A proline just past a pair of cysteines marks the binding site on the target, a ferredoxin from Actinomycetes. It sits in a loop, with an acidic helix on one side and an isoleucine and a leucine nearby.

Target sequence: MSGQWRVQVDPGRCIGSGLCAGSAPDHFELVDKKSRPVRELVDPSDEVSDAADCCPVEAILVTDAATAETIAPA

The starting design is a 78-residue minibinder: MSERDREEYKRVIKEHLREGIPMIMEAESEAEVRRIVRRIIRKLRADVAGNPEVFEMARDMITKSLYNIFDNVMDERR

The two are predicted to dock like this:
């Protein structure tokens, strides 16, 4: 769908800090001590891009769902 | 929160967690973790001394995150 973002978490990089799930609980959940997106495709949201920007191990990648252009981390 | 505050919050979260994580990964007790967290928070306070709202939010999130990481580290050591 036009205008959506794709949210992905690299399980090899994620250390389970809980930062993204704590700051954006509608978009991330901890499952088995790793973050994963609640939904892979989402409407643009500052909470989502901020979570990717703040992740200290850069485990979260947010791309434009149509173009694959990287939205975050910036 | 203002755009400036939001950008400052993102910067300090990332920077101070990146500093604290290797220390937490090597910690062997909760007492060591408490010392590491206090050290990180003291540095955070100096970093954002003029912005108490950003300090309080970042302190709470960084503290929670470092303890979660320690819990995971201890679980993996079993």
């Amino acid at each position: 769908m036009s205008g959506q973002w794709r949210v992905q978490v690299d399980p090899g990089r994620c250390i389970g800090s809980g930062l993204c799930a704590g700051s954006a609980p509608d978009h991330f959940e901890l499952v088995d001590k790793k973050s994963r997106p609640v939904r892979e495709l989402v409407d643009p949201s500052d909470e989502v891009s901020d979570a990717a920007d703040c992740c200290p191990v850069e485990a979260i990648l947010v791309t434009d769902a149509a173009t694959a252009e990287t939205i975050a981390p910036a | 929160m203002s755009e400036r505050d939001r950008e400052e919050y993102k910067r300090v979260i990332k920077e101070h967690l990146r500093e604290g994580i290797p220390m937490i990964m090597e910690a062997e007790s909760e007492a060591e973790v408490r010392r590491i967290v206090r050290r990180i928070i003291r540095k955070l306070r100096a970093d954002v001394a003029g912005n108490p709202e950003v300090f309080e939010m970042a302190r709470d999130m960084i503290t929670k995150s470092l303890y979660n990481i320690f819990d995971n580290v201890m679980d993996e050591r079993r």

All structures here are computed, and every outcome reflects a prediction about the interface, with no affinity measured.

The binder meets the target with helices 1 and 3. Helix 1 runs from the target's D46, D50 and D53 to P56 and E58, while helix 3 lies along its I15–L19 stretch and reaches K33. Each design makes a swap in the parent, the best binder so far, and is compared with it.

K10→P, in helix 1, sharply decreases predicted affinity. The lysine forms salt bridges with the target's D50 and D53 and packs against C54; with proline, the binder cannot be placed reliably. Proline removes the charge and probably disturbs the helix too.

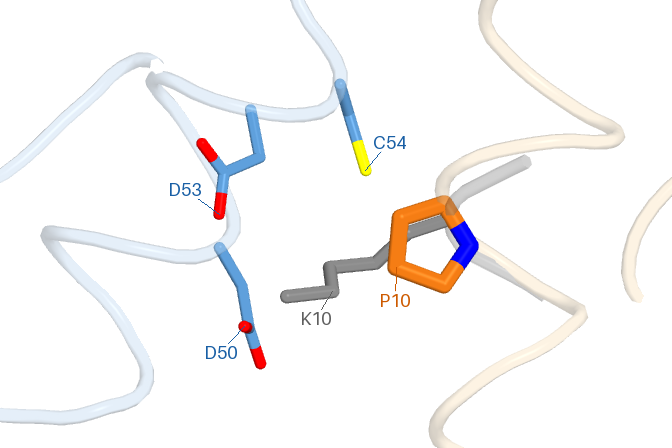
K10→P beside target D50, D53 and C54, with the old side chain gray, the new one orange and target residues blue. Here and below, any dashes link polar atoms that lie close in one sampled model; the text follows the consensus of the predictions, so the two can differ.

For I69→Q, in helix 3, the predicted effect is negative. Isoleucine rests against the target's I15 and S17, whereas glutamine keeps only I15. The binder's N68 also stops packing on S17, and its N72 loses a hydrogen bond to the I15 backbone. Despite new packing from helix 1, a polar side chain seems to seat helix 3 less well.

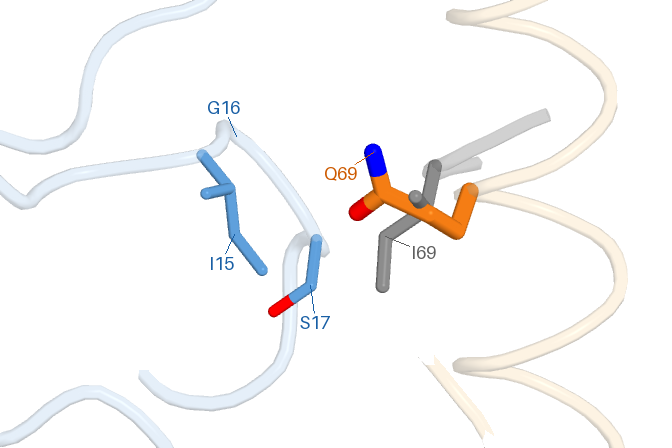
I69→Q with target I15, G16 and S17.

Predicted affinity decreases with K10→W. The large ring spreads over the target's L19, S23, D50, A51 and C54 and hydrogen-bonds to D50, but the lysine's salt bridges are gone. Other contacts shift as well, including losses between binder K14 and target E58, and between binder R18 and the target's P56 backbone. Broader packing apparently does not make up for these polar interactions.

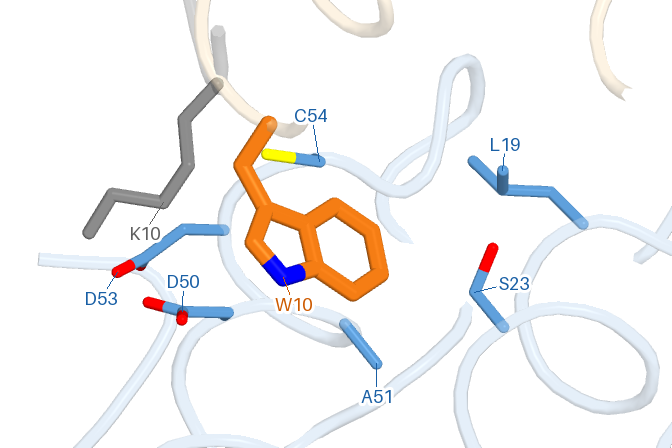
K10→W among target L19, S23, D50, A51, D53 and C54.

K10→L has a negative predicted effect. Leucine preserves the packing against target D50 and C54 but cannot form salt bridges, and the binder's K14 no longer packs on E58. This suggests that lysine contributes through its charged tip as well as its hydrocarbon stem.

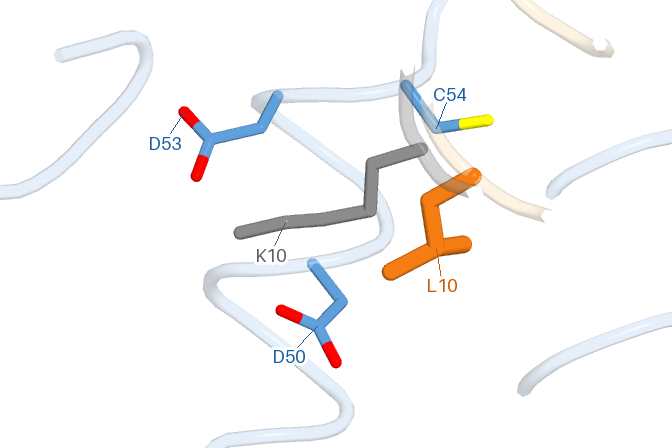
K10→L next to target D50, D53 and C54.

With K10→S, predicted affinity decreases steeply. No dependable binding arrangement emerges. Serine is short and neutral, so it likely gives up both the pairing with the target's aspartates and the packing that leucine retains.

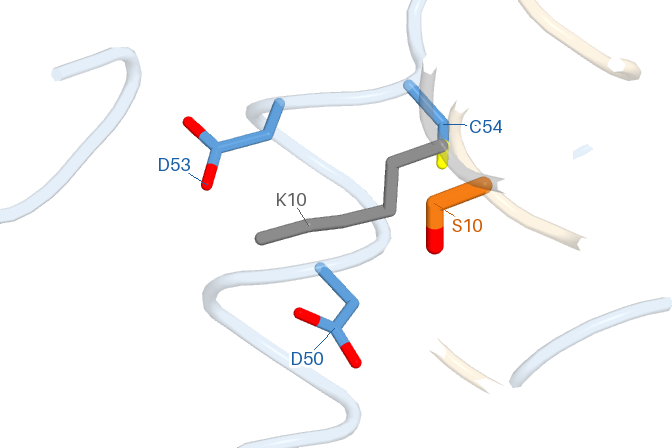
K10→S facing target D50, D53 and C54.

M25→Y, further along helix 1, increases predicted affinity. Methionine makes no consistent contact with the target, and tyrosine only grazes its I15. The ring may cover a little more of this nonpolar edge, though so faint a contact does not really explain the gain. This design becomes the parent.

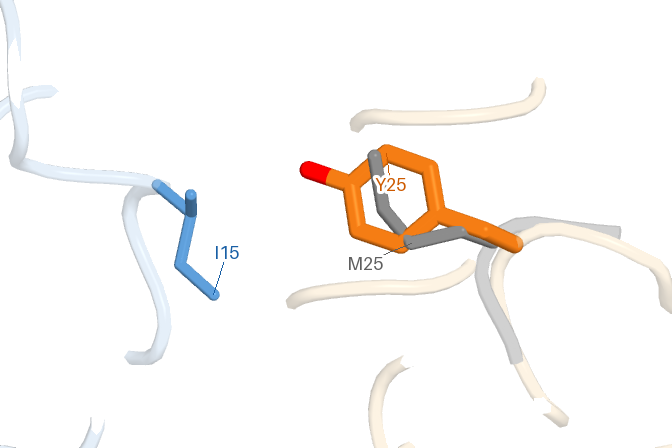
M25→Y near target I15.

The predicted effect of S65→A, in helix 3, is positive. Serine brushes the target's S17 and L19, and alanine brushes only S17, so the contacts offer no clear reason. Alanine favors helices and has no hydroxyl to bury, and either property could help. The swap is carried forward with Y25.

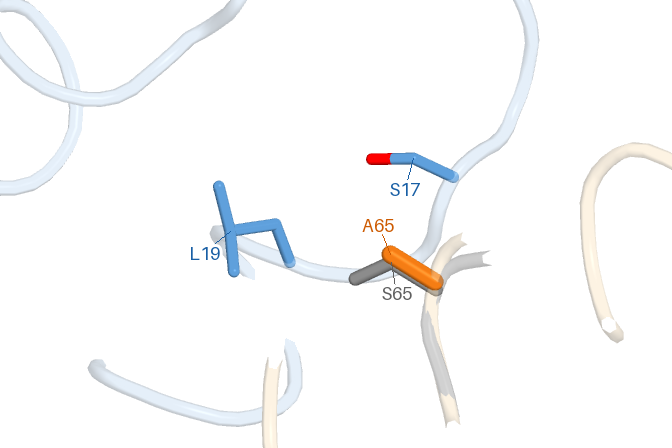
S65→A alongside target S17 and L19.

L17→H, in helix 1, brings a large decrease in predicted affinity. Leucine packs on the target's P56. Histidine keeps that contact, adds S17 and L19, and hydrogen-bonds to S17. Burying a rigid, polar ring between a proline and a leucine may cost more than the new contacts return.

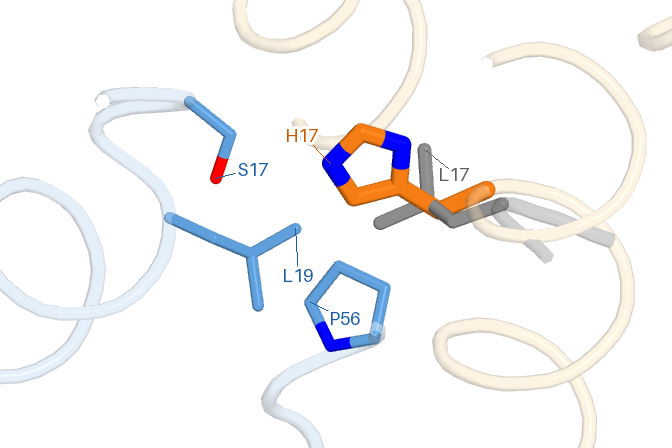
L17→H with target S17, L19 and P56.

For I69→E, the predicted effect is strongly negative. The parent's isoleucine covers target I15 and S17, but with glutamate the complex cannot be modelled with confidence. Glutamine already suggests that polarity suits this spot poorly, and a negative charge against an acidic target probably compounds the problem.

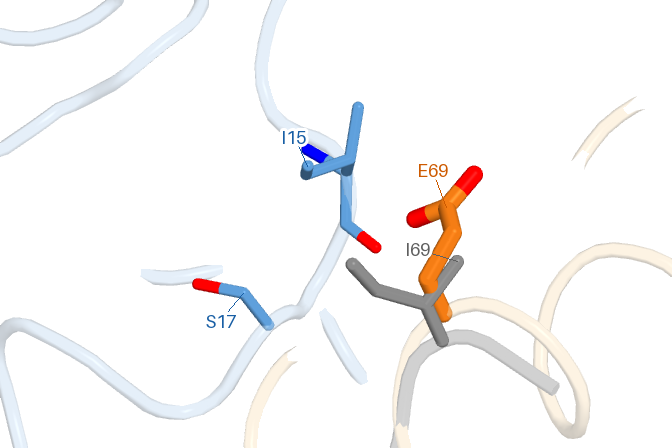
I69→E by target I15 and S17.

Predicted affinity decreases greatly with R18→L, in helix 1. In the current parent, arginine packs on the target's P56, hydrogen-bonds to its backbone and forms a salt bridge with E58. Leucine retains only the packing, and binder K14 stops packing on E58. The charged, hydrogen-bonding end of arginine appears to be what secures this loop.

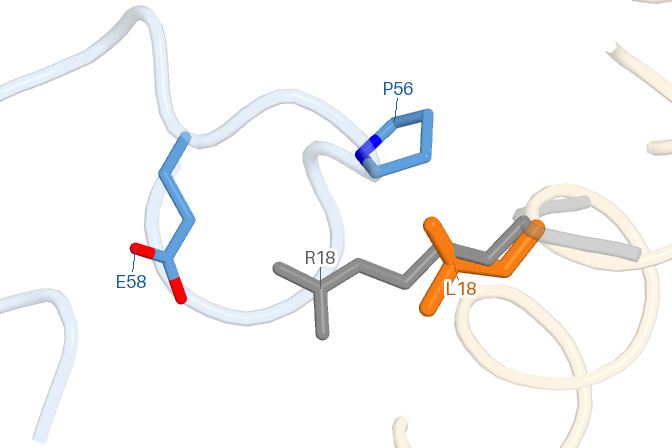
R18→L beside target P56 and E58.

K14→R, a turn earlier in that helix, has a negative predicted effect. Lysine lies against the target's E58 and forms a salt bridge with it. Arginine instead packs on D53 and C54 and hydrogen-bonds to the D53 backbone. The charge is conserved, so the loss probably comes from where the side chain puts it.

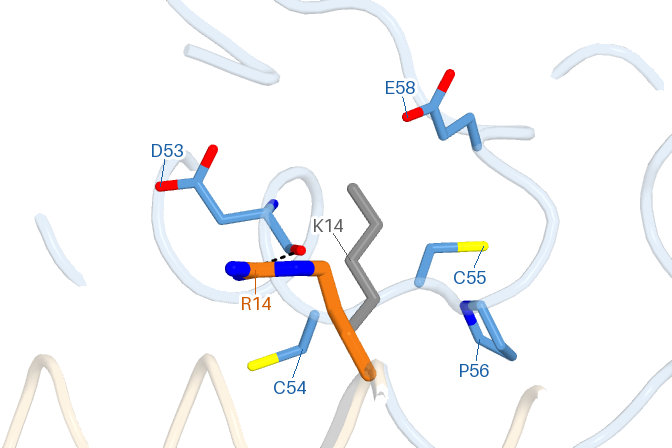
K14→R with target D53, C54, C55, P56 and E58.

K10→E decreases predicted affinity by a wide margin. Where lysine pairs with the target's D50 and D53, glutamate would present a like charge, and the model finds no convincing placement for the binder. Repulsion is the likely cause.

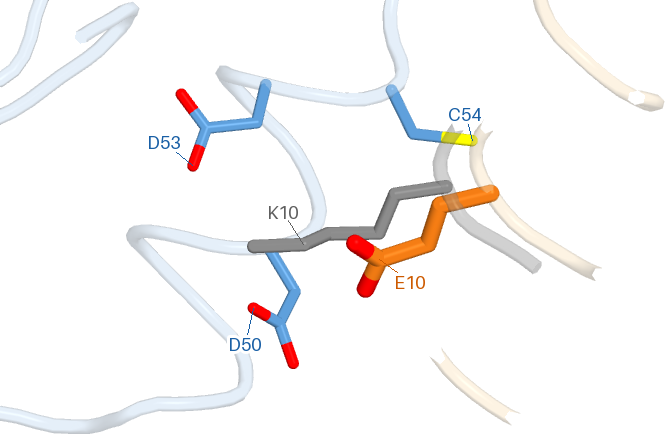
K10→E opposite target D50, D53 and C54.

The predicted effect of A65→F is large and negative. Alanine only just reaches the target's S17, and with phenylalanine there is no trustworthy model of the complex. Helix 3 probably passes too close to the target here to fit a ring, so a lightly contacting residue need not mean spare room.

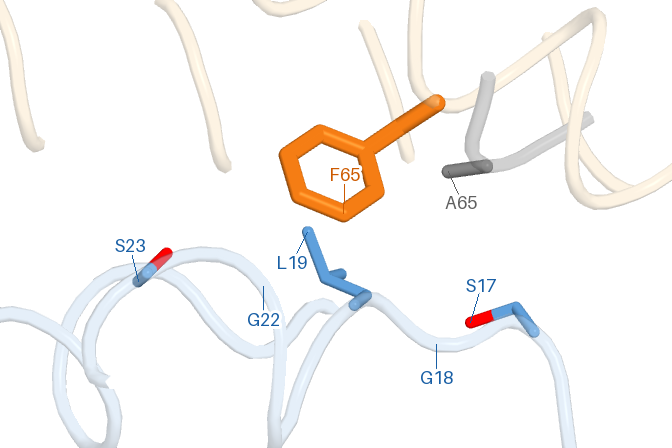
A65→F with target S17, G18, L19, G22 and S23.

Predicted affinity increases with L17→M. Methionine keeps leucine's contact with the target's P56 and extends to L19, against which the binder's A65 now packs too. Histidine also reaches both residues, so methionine's advantage plausibly lies in being flexible and nonpolar. This design is the new parent.

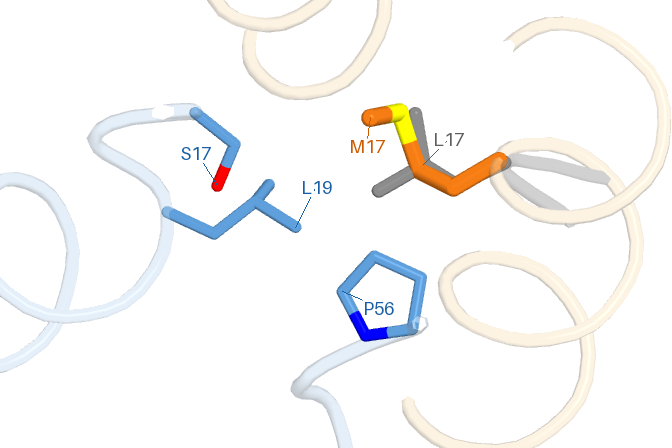
L17→M near target S17, L19 and P56.

R6→D, near the start of helix 1, has a strongly negative predicted effect. Arginine packs on the target's D46 and forms salt bridges with D46 and D50. Aspartate makes no lasting contact, and binder M61 loses its packing on target S23. The short acidic side chain is presumably repelled by the patch that attracts arginine.

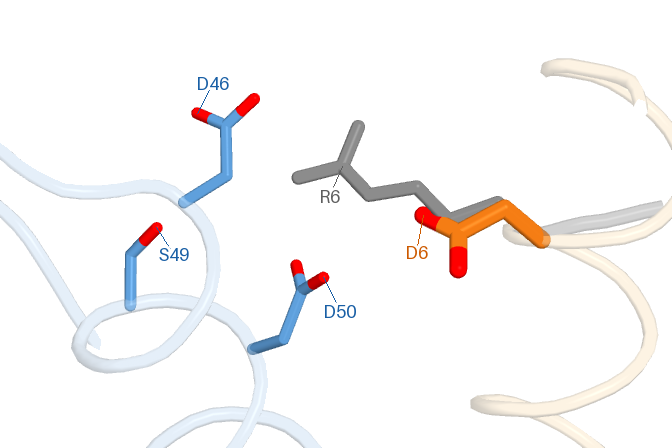
R6→D beside target D46, S49 and D50.

With I13→F, in helix 1, predicted affinity decreases heavily. Isoleucine fits against the target's L19 and C54, while phenylalanine leaves the binder's position uncertain. Both are hydrophobic, which points to the ring's size or shape as the difficulty.

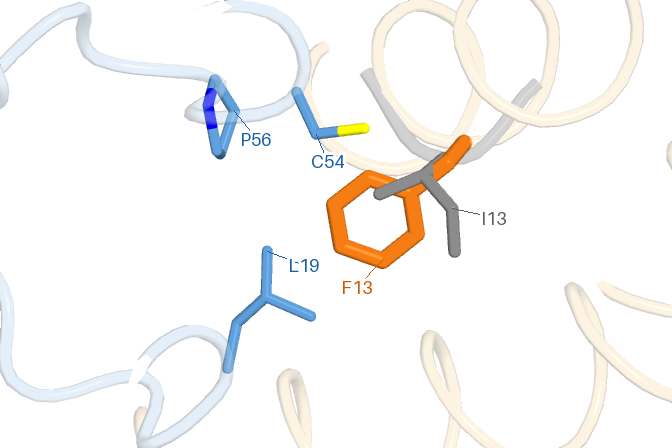
I13→F among target L19, C54 and P56.

The best design overall carries L17→M/M25→Y/S65→A. Its interface is modelled with confidence, and its predicted affinity is far above that of the starting design.

Final sequence: MSERDREEYKRVIKEHMREGIPMIYEAESEAEVRRIVRRIIRKLRADVAGNPEVFEMARDMITKALYNIFDNVMDERR

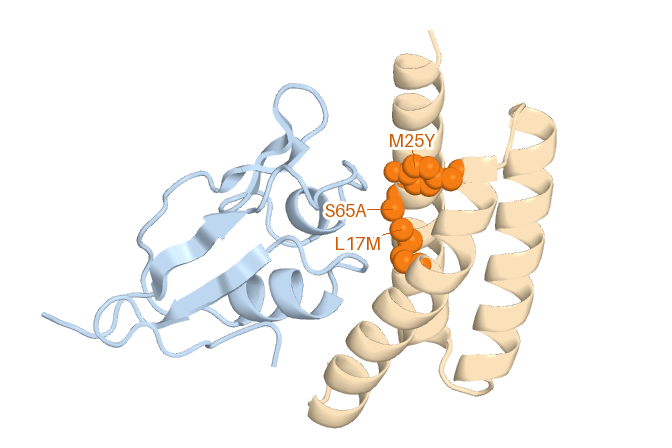
The final complex, with the target pale blue, the binder pale orange and side chains that differ from the start as orange spheres.

For this target, the predictions favor a row of basic side chains along helix 1: R6 and K10 facing the target's D46, D50 and D53, and K14 and R18 facing E58 and the P56 loop. Acidic residues at binder positions 6 and 10 are strongly disfavored. Neutral replacements at 10 and 18 also lower predicted affinity, and position 14 prefers lysine to arginine.

Against the target's I15, L19, C54 and P56, the predictions favor nonpolar side chains of the right size: isoleucine at binder positions 13 and 69, flexible methionine at 17 and small alanine at 65, with tyrosine at 25 on the rim. The binder's I21 and M61 add packing, N68 and N72 hydrogen-bond to the target's backbone, and D75 pairs with its K33, though none of these is varied here. The swaps to avoid in this region are bulky rings at 13 and 65 and polar side chains at 17 and 69, even when they add contacts.